The starting design is an antibody Fv that lies across the β-strands of the bacterial cell shape determination protein CcmA.

Target sequence: MPPAPPAPPLAPPRRVEVPMSTTNSKVSESIVAAGLTIEGKIEGNGNIRVSGRFKGNVNVKGELTIEPGASIDGEVKADTVYVGGEVRGHLVAASRVEFKESGTLVGDLKAGSLTVAAGSKMRGKVEFGWKEGEIEPSPASEPKLGLGH

Starting design: VH: EVQLQESGPSLVKPSQTLSLTCSVTGDSVSDNKWSWIRKFPGNKLEYMGYIDPDGNPTYHPSLKSRISITRDTSKNQYYLQLNSVTTEDTATYYCASYLLDVWGAGTTVTVSS VL: DIVLTQSPATLSVTPGDSVSLSCRASQSVVSLFHWYQQKSHESPRLLIKYATRLESGIPSRFSGSGSGTDFTLSINSVETEDFGMYFCQQSLSDHRTFGGGTKLEIK

The predicted pose of the binder on its target:
Amino acid sequence: MPPAPPAPPLAPPRRVEVPMSTTNSKVSESIVAAGLTIEGKIEGNGNIRVSGRFKGNVNVKGELTIEPGASIDGEVKADTVYVGGEVRGHLVAASRVEFKESGTLVGDLKAGSLTVAAGSKMRGKVEFGWKEGEIEPSPASEPKLGLGH
Amino acid sequence: EVQLQESGPSLVKPSQTLSLTCSVTGDSVSDNKWSWIRKFPGNKLEYMGYIDPDGNPTYHPSLKSRISITRDTSKNQYYLQLNSVTTEDTATYYCASYLLDVWGAGTTVTVSS
Amino acid sequence: DIVLTQSPATLSVTPGDSVSLSCRASQSVVSLFHWYQQKSHESPRLLIKYATRLESGIPSRFSGSGSGTDFTLSINSVETEDFGMYFCQQSLSDHRTFGGGTKLEIK
Repeated sequence: MPPAPPAPPLAPPRRVEVPMSTTNSKVSESIVAAGLTIEGKIEGNGNIRVSGRFKGNVNVKGELTIEPGASIDGEVKADTVYVGGEVRGHLVAASRVEFKESGTLVGDLKAGSLTVAAGSKMRGKVEFGWKEGEIEPSPASEPKLGLGH
Repeated sequence: EVQLQESGPSLVKPSQTLSLTCSVTGDSVSDNKWSWIRKFPGNKLEYMGYIDPDGNPTYHPSLKSRISITRDTSKNQYYLQLNSVTTEDTATYYCASYLLDVWGAGTTVTVSS
Repeated sequence: DIVLTQSPATLSVTPGDSVSLSCRASQSVVSLFHWYQQKSHESPRLLIKYATRLESGIPSRFSGSGSGTDFTLSINSVETEDFGMYFCQQSLSDHRTFGGGTKLEIK
């Protein structure tokens, strides 16, 4: 029986490694167009706009915009993230995350600051506003008052 | 808190249709993606497919000709139909959230004459 | 399909031992990779999501590591409640797949 070719041509979702230039050319915005599904990694210094589906990791220094109807499943790191579509997984923004009315996050979020429009949805653990080096509040030595808290 | 519970027959004859119901509480069936998974004798797990908030299903290609996943938003339930079953479809069937962080208790279905 | 191969198939240990379970993917799944526990007569329980992130409510003796194709679940100081089946699962592809499982049993 003949061996299958390397990775079948992509039925949706399509699987591709998205290359990022190491030369730091002016990649002002990379776009995942509506109707596309891309699987892989995005790394670099540019800005990303997602109008389709992306599965994998995003780690960019710039802004990430997730348009209404778009989705990302995976680990997302950027400086600033605008959430108008759906994110599933873990979202980290060095500066801020801004949820639009249609934005949804299922999973965890860590950000410098967070803005949430009415109509958005989130389920998961949220940390924002903590500066590097700040001690997280600890329930060490919790008083006993007969409480289950 | 989201809870899921499967219901349906425990015995189905070959060539018949297996029909299962997942009842969802603590969330709306139209506000999430919902999955069906099965576990065969011998501990093999198979992801069967999911239904999205718009009611559109996505299926494992090996099942695509026989499987249907649907929902009823007024009952807050979603359903599995598997047509033309054989003894190889004997398994424990689970409903689960799309991220597979919430699972039902499972229901064992035996396909036998 | 992305094949996940778990090893060993069975681990026999004494409570208090530390163990590692291995899972290898046939191609990179980046970090869209998860670990589940299933005890007898229970449904699967998510332990580790996205390779390394401990699910809420899971004891800290569980940890995950790896990326790409090679992943490890570690249990530091096994307790009697930990015996059961452990499965890995990838979610990069819409054809989500599970590993064949590792049975953790008392020696």

HC and LC mark the binder's heavy and light chains, each numbered sequentially, and residues without a chain label belong to the target. Every structure and every effect on binding here is a computed prediction, and none has been measured.

The heavy chain faces a mostly basic patch. HC Asp27 pairs with Arg123, HC Asp31 with Lys121 and HC Lys33 with Glu86, while HC Asn32, HC Tyr98 and HC Leu99 gather around Arg88. The light chain covers a glycine-rich stretch, with LC Val30, LC Leu32 and LC Tyr50 over Gly40, Gly56, Gly74 and Gly89. Around them, LC Lys49 and LC Arg53 pair with Asp108, and LC Asp94 with Arg53 and Lys55. Each candidate is compared with the parent, the best design so far.

Q: HC Asn32, in CDR-H1, hydrogen-bonds to Arg88. Does HC Asn32→Asp reduce affinity for the target?

A: No, predicted affinity increases, and this candidate becomes the parent. The hydrogen bond becomes a salt bridge, and Arg123 changes partners from HC Asp27 to HC Asp101. Aspartate keeps the shape of asparagine, so it probably strengthens an existing contact with little need for extra room.

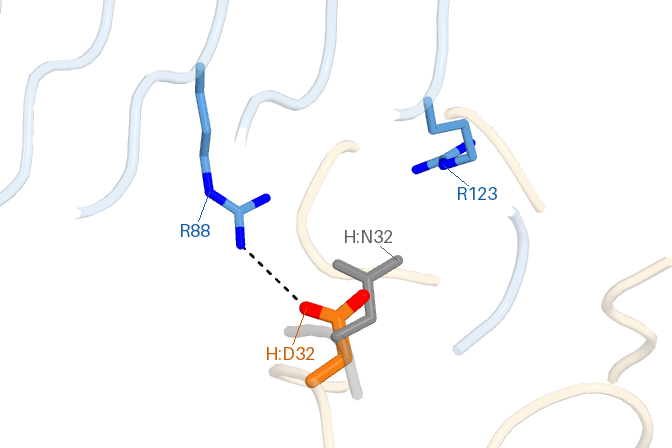
HC Asn32→Asp with Arg88 and Arg123, showing the old side chain in gray, the new one in orange and target residues in blue. Dashes in these pictures mark polar contacts in a single prediction; the text counts only contacts that most of the models share.

Q: HC Tyr98, in CDR-H3, packs against Arg88. Is complex formation favoured or disfavoured by HC Tyr98→Phe?

A: Neither, in the prediction, so the parent stays. Phenylalanine rests against Arg88 too, which suggests that the ring makes this contact and the hydroxyl adds little.

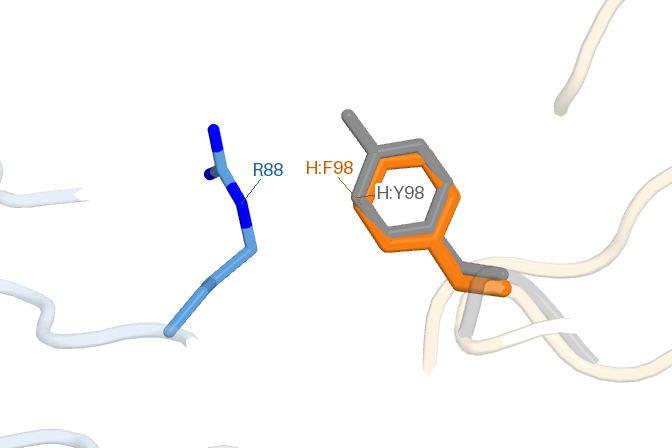
HC Tyr98→Phe beside Arg88, with the old binder laid onto the new pose.

Q: Next door, HC Leu99 lies against Arg88 and Val106. Would ordering HC Leu99→Asp give us a better binder?

A: Yes, a better binder is predicted, and the mutation is carried forward. The pose shifts, and the aspartate forms salt bridges with Arg88 and Arg123. Between two arginines, a complementary charge seems to be worth more than leucine's hydrophobic contact.

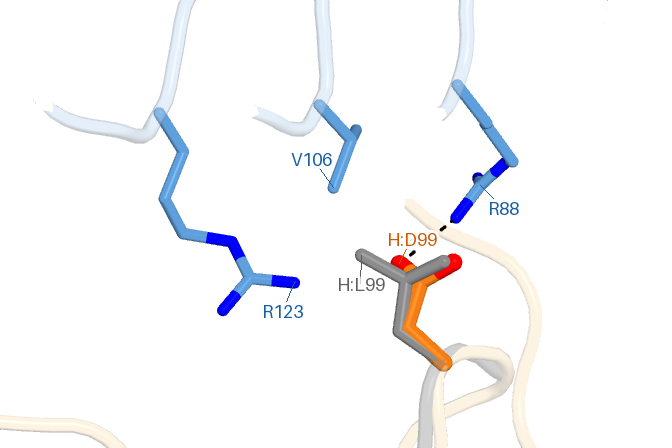
HC Leu99→Asp with Arg88, Val106 and Arg123, the old binder laid onto the new pose.

Q: LC Ser91, in CDR-L3, only grazes Lys55 and Asp73. Does LC Ser91→Thr reduce affinity?

A: No, modelled affinity seems steady, and we keep serine. The pose shifts and threonine brushes Lys55 alone. The added methyl group apparently finds little to grip.

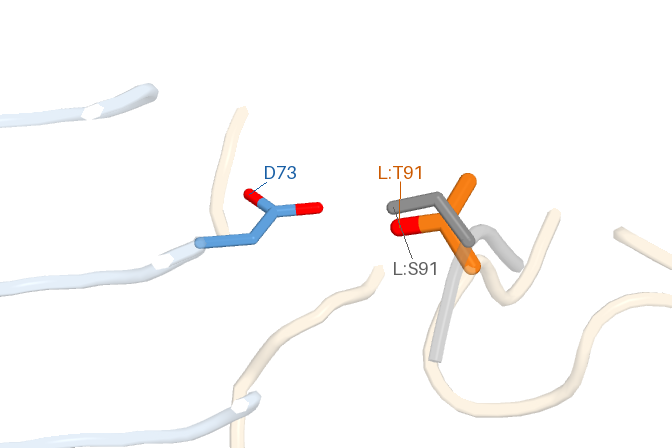
LC Ser91→Thr near Asp73.

Q: In the current parent, LC Arg53 of CDR-L2 makes a salt bridge with Glu75, and both hydrogen-bonds to and leans on His90. Does LC Arg53→Tyr favour or disfavour the complex?

A: Neither; computed formation is about the same, and arginine stays. In a shifted pose, tyrosine hydrogen-bonds to Glu75 and packs against both Glu75 and His90. A flat side chain with a hydrogen-bond donor can apparently stand in for the positive charge.

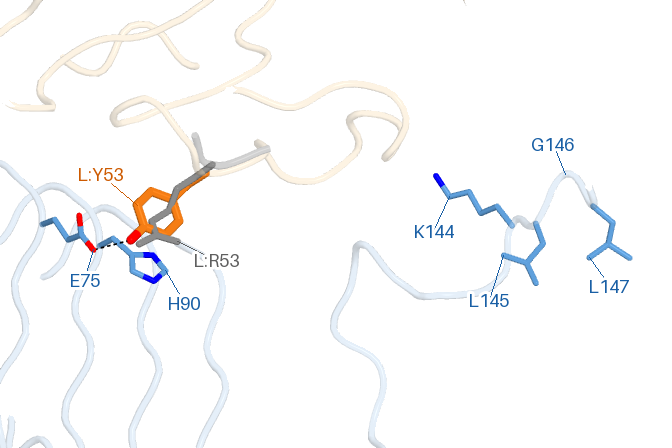
LC Arg53→Tyr with Glu75, His90 and Lys144 to Leu147.

Q: Take the same arginine, with its hold on Glu75 and His90. Would ordering LC Arg53→Glu give us a better binder?

A: No, the prediction is a far worse binder, and it is set aside. The complex has no reliable pose, so we cannot read new contacts from it. A plausible cause is repulsion, since the mutation puts a carboxylate near Glu75 and Asp108.

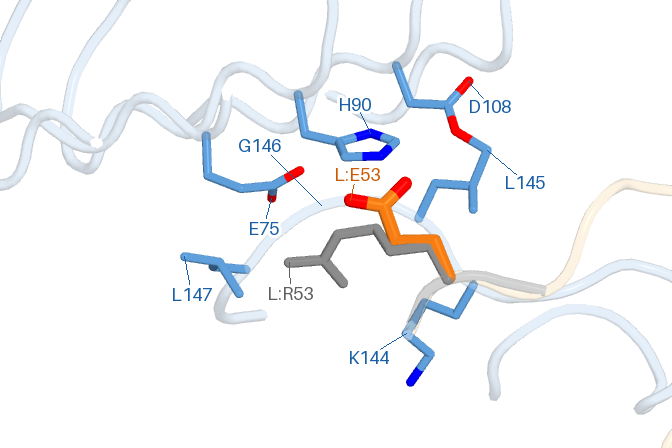
LC Arg53→Glu laid onto the parent's pose, with Glu75, His90, Asp108 and Lys144 to Leu147.

Q: HC Asp32 now bridges both Arg88 and Arg123. Does HC Asp32→Tyr reduce affinity?

A: No, predicted affinity holds about level, and the parent keeps aspartate. The pose shifts and the ring settles against Val106 and Arg123. That packing may repay the lost salt bridges, especially with HC Asp99 supplying negative charge nearby. An acid is thus only one way to fill this position.

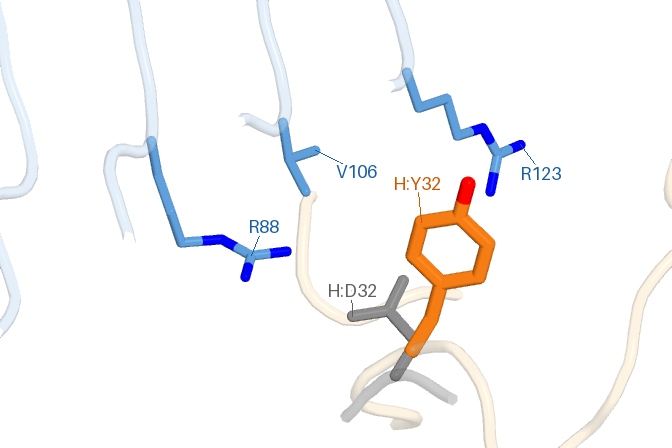
HC Asp32→Tyr with Arg88, Val106 and Arg123.

Q: HC Lys33, in CDR-H1, pairs with Glu86 but sits close to the like charge of Arg88. Is complex formation favoured or disfavoured by HC Lys33→Tyr?

A: Strongly disfavoured, in the prediction, so lysine stays. Tyrosine makes only glancing contact with Glu86 and Arg88. The salt bridge probably outweighs any repulsion from the arginine, and the ring offers little in exchange.

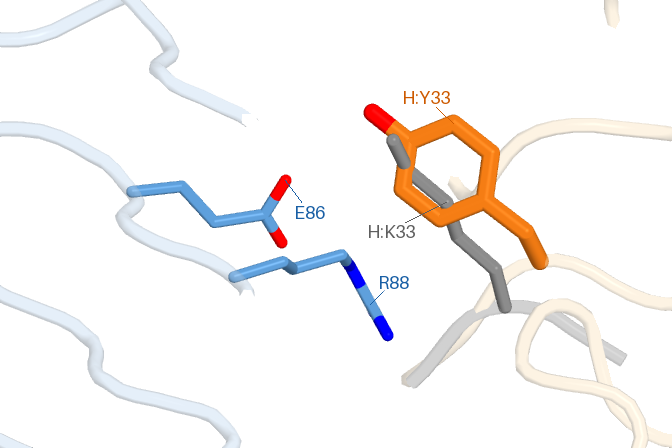
HC Lys33→Tyr with Glu86 and Arg88.

Q: LC Tyr50, in CDR-L2, hydrogen-bonds to Asp73 and lies over Gly74 and Gly89. Would ordering LC Tyr50→Met give us a better binder?

A: No, a much worse one is expected, and tyrosine stays. Methionine packs on Gly74 and Glu75, and LC Arg53 gains contact with Asp108, but the links to Asp73 and Gly89 are gone. Glycines leave the backbone exposed, and a flat ring likely covers it better than a flexible chain does.

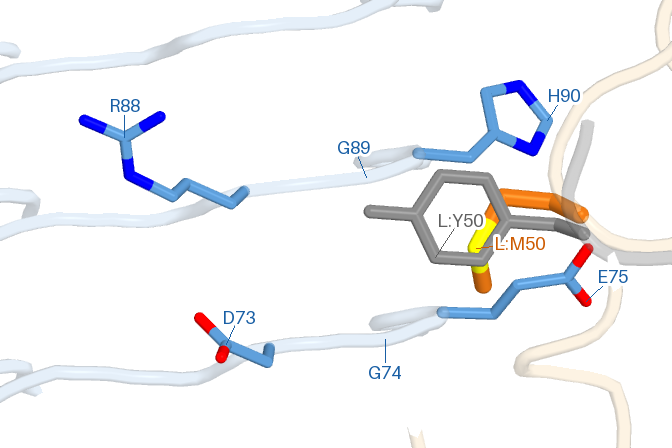
LC Tyr50→Met with Asp73, Gly74, Glu75, Arg88, Gly89 and His90.

Q: HC Asp101, in CDR-H3, forms a salt bridge with Arg123. Does HC Asp101→Ala reduce affinity?

A: No, computed affinity seems steady, and the parent is unchanged. Alanine makes no lasting contact, the pose shifts, and HC Asp99 loses its bridge to Arg88. However, HC Asp27 picks up Arg123, which may make up the difference.

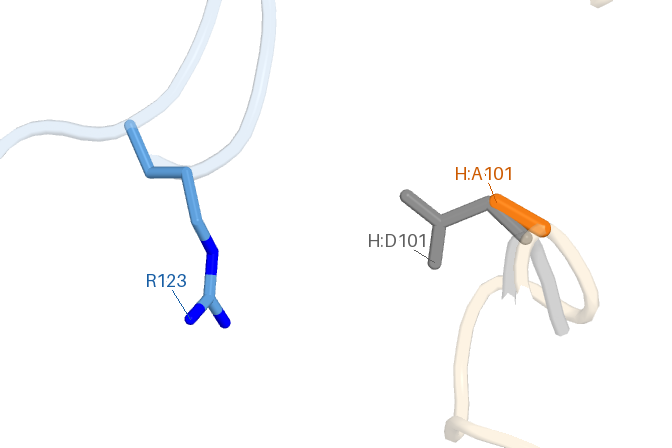
HC Asp101→Ala near Arg123.

Q: Return to LC Arg53 and its contacts with Glu75 and His90. Does LC Arg53→His favour or disfavour the complex?

A: Neither, by prediction, so arginine remains. Histidine hydrogen-bonds to Glu75 and rests on His90, while HC Asp27 gains a bridge to Arg123. Arginine, tyrosine and histidine all offer a flat group and a donor, which may be why they serve alike where glutamate does not.

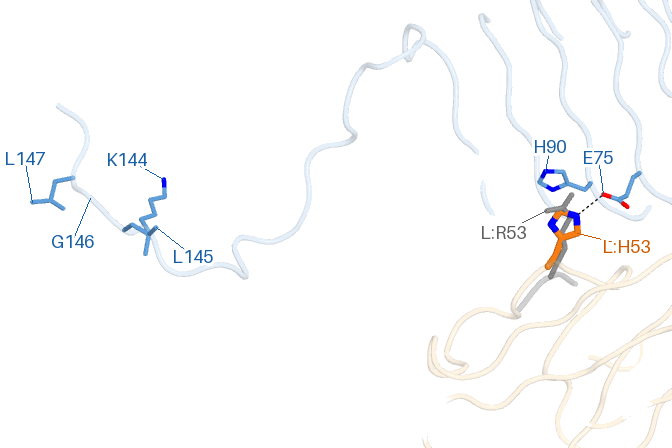
LC Arg53→His with Glu75, His90 and Lys144 to Leu147.

Q: Consider HC Asp101 again, paired with Arg123. Would ordering HC Asp101→Thr give us a better binder?

A: No, the model gives an equivalent binder, and we keep the parent. Threonine has no stable contact with the target, and HC Asp27 once more takes Arg123. This arginine appears able to use whichever nearby acid is available.

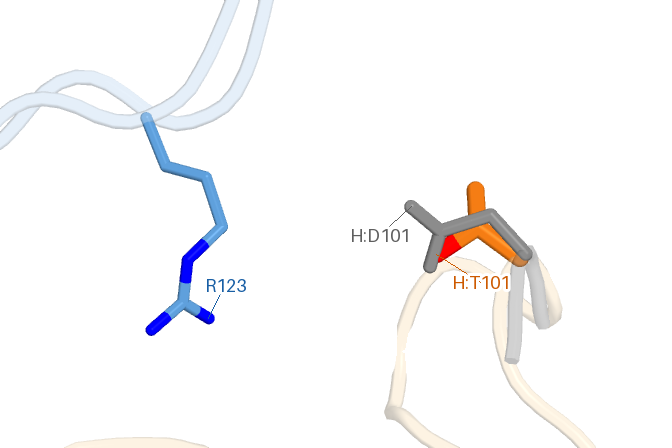
HC Asp101→Thr near Arg123.

Q: LC Tyr50 still reaches Asp73 and covers Gly74 and Gly89. Does LC Tyr50→Asn reduce affinity?

A: Yes, predicted affinity falls sharply, and the candidate is dropped. Asparagine hydrogen-bonds to and packs on Glu75 instead. The pose shifts, LC Leu32 loses contact with Asp73, and LC Arg53 loses its hydrogen bond to His90. Neither a hydrophobic chain nor a short amide replaces tyrosine, so its ring and far-reaching hydroxyl may both matter.

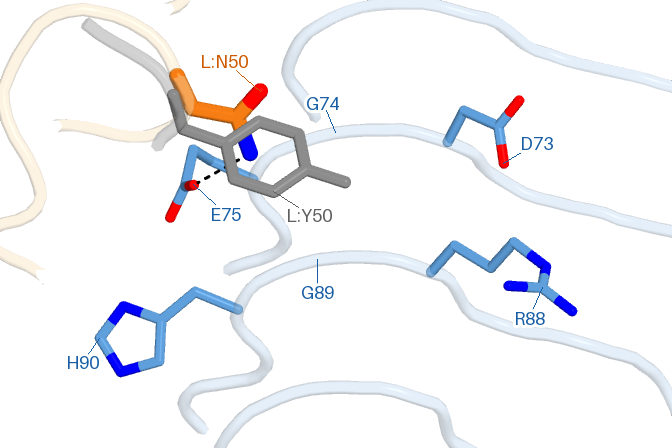
LC Tyr50→Asn with Asp73, Gly74, Glu75, Arg88, Gly89 and His90.

Q: LC Ser56, in CDR-L2, has no consistent contact with the target. Is complex formation favoured or disfavoured by LC Ser56→Leu?

A: Neither; modelled formation is essentially unaffected, and serine stays. The pose shifts, but leucine finds no regular partner either, presumably because this position lies outside the interface.

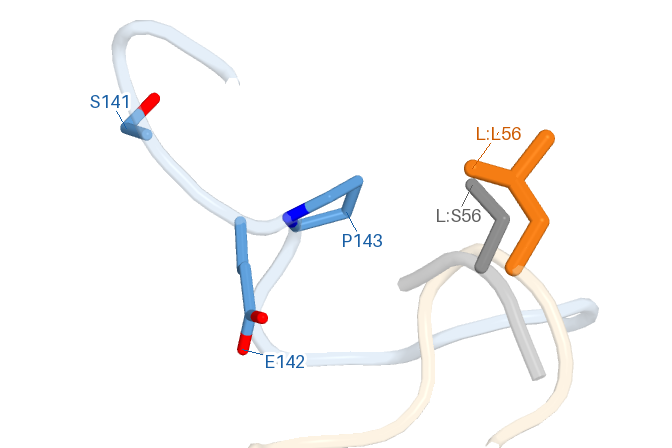
LC Ser56→Leu with Ser141, Glu142 and Pro143.

Q: LC Leu54, in the same loop, also lacks a steady contact. Would ordering LC Leu54→Met give us a better binder?

A: No, an equivalent one is predicted, so the parent stands. Although the pose moves, methionine does not engage the target, and the swap probably just preserves a hydrophobic side chain within the binder.

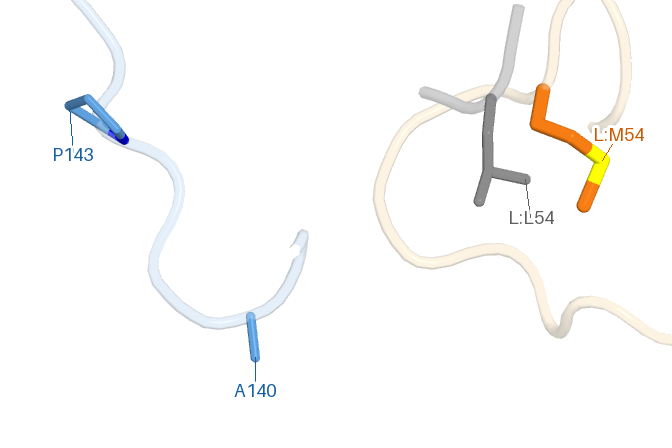
LC Leu54→Met with Ala140 and Pro143.

Q: LC Leu32, in CDR-L1, packs against Lys55, Gly56, Asp73 and Gly74. Does LC Leu32→Asn reduce affinity?

A: No, predicted affinity rises, and this is the new parent. Asparagine hydrogen-bonds to the backbone of Asp73. LC Tyr50 gains packing on Glu75, while LC Ser31 gives up its hydrogen bond to Asn57. The exposed backbone here is polar, so an amide that pairs with it may suit better than a leucine that only covers it.

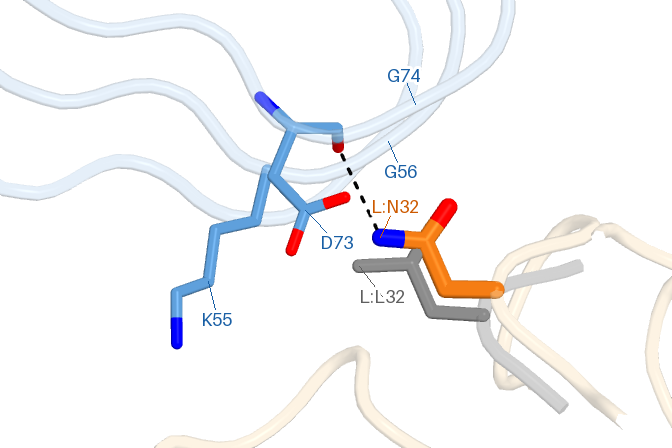
LC Leu32→Asn with Lys55, Gly56, Asp73 and Gly74.

Q: In this parent, HC Asp99 makes a salt bridge with Arg88. Does HC Asp99→Phe favour or disfavour the complex?

A: It is predicted to disfavour it heavily, so aspartate stays. Phenylalanine hardly reaches Arg88, and HC Tyr98 loses its packing on that arginine too. Both leucine and phenylalanine trail aspartate here, which points to charge as the useful feature, though the ring's bulk may add to the cost.

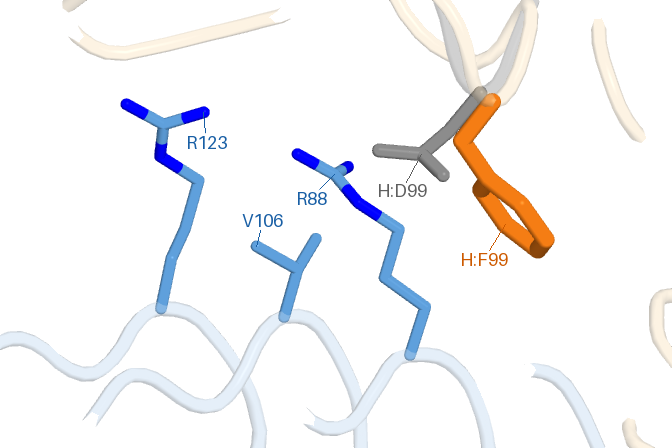
HC Asp99→Phe with Arg88, Val106 and Arg123.

The best design overall carries HC Asn32→Asp + HC Leu99→Asp + LC Leu32→Asn. It is predicted to bind far better than the start, with a confidently modelled interface.

Final design: VH: EVQLQESGPSLVKPSQTLSLTCSVTGDSVSDDKWSWIRKFPGNKLEYMGYIDPDGNPTYHPSLKSRISITRDTSKNQYYLQLNSVTTEDTATYYCASYDLDVWGAGTTVTVSS VL: DIVLTQSPATLSVTPGDSVSLSCRASQSVVSNFHWYQQKSHESPRLLIKYATRLESGIPSRFSGSGSGTDFTLSINSVETEDFGMYFCQQSLSDHRTFGGGTKLEIK

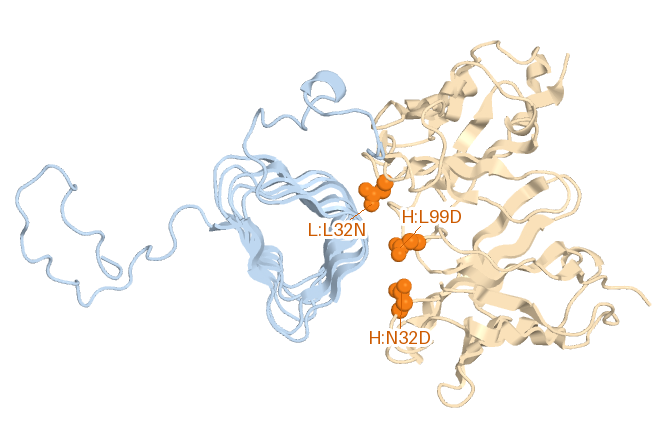
The whole final complex, with the target in pale blue, the binder in pale orange and the side chains that differ from the start as orange spheres.

So what does CcmA want from a binder? At Arg88 and Arg123, the predictions favour small acids, as at HC Asp32 and HC Asp99, with an aromatic ring at HC 98 against Arg88. Tyrosine does about as well at HC 32, and the acid at HC 101 is dispensable. Glu86 is best met by HC Lys33.

Over the glycine-rich stretch, the predictions favour LC Tyr50, lying on Gly74 and Gly89 and bonding to Asp73, together with LC Asn32 on the Asp73 backbone. Near Glu75 and His90, LC 53 takes arginine, tyrosine or histidine. The salt bridges of HC Asp31, LC Lys49 and LC Asp94 and the packing of LC Val30 and LC Leu92 complete the modelled interface, though none is tested by mutation.

The changes tried at LC 54, LC 56 and LC 91 bring no predicted gain. What the predictions advise avoiding is a hydrophobic side chain at HC 99, an acid at LC 53, and giving up the lysine at HC 33 or the tyrosine at LC 50.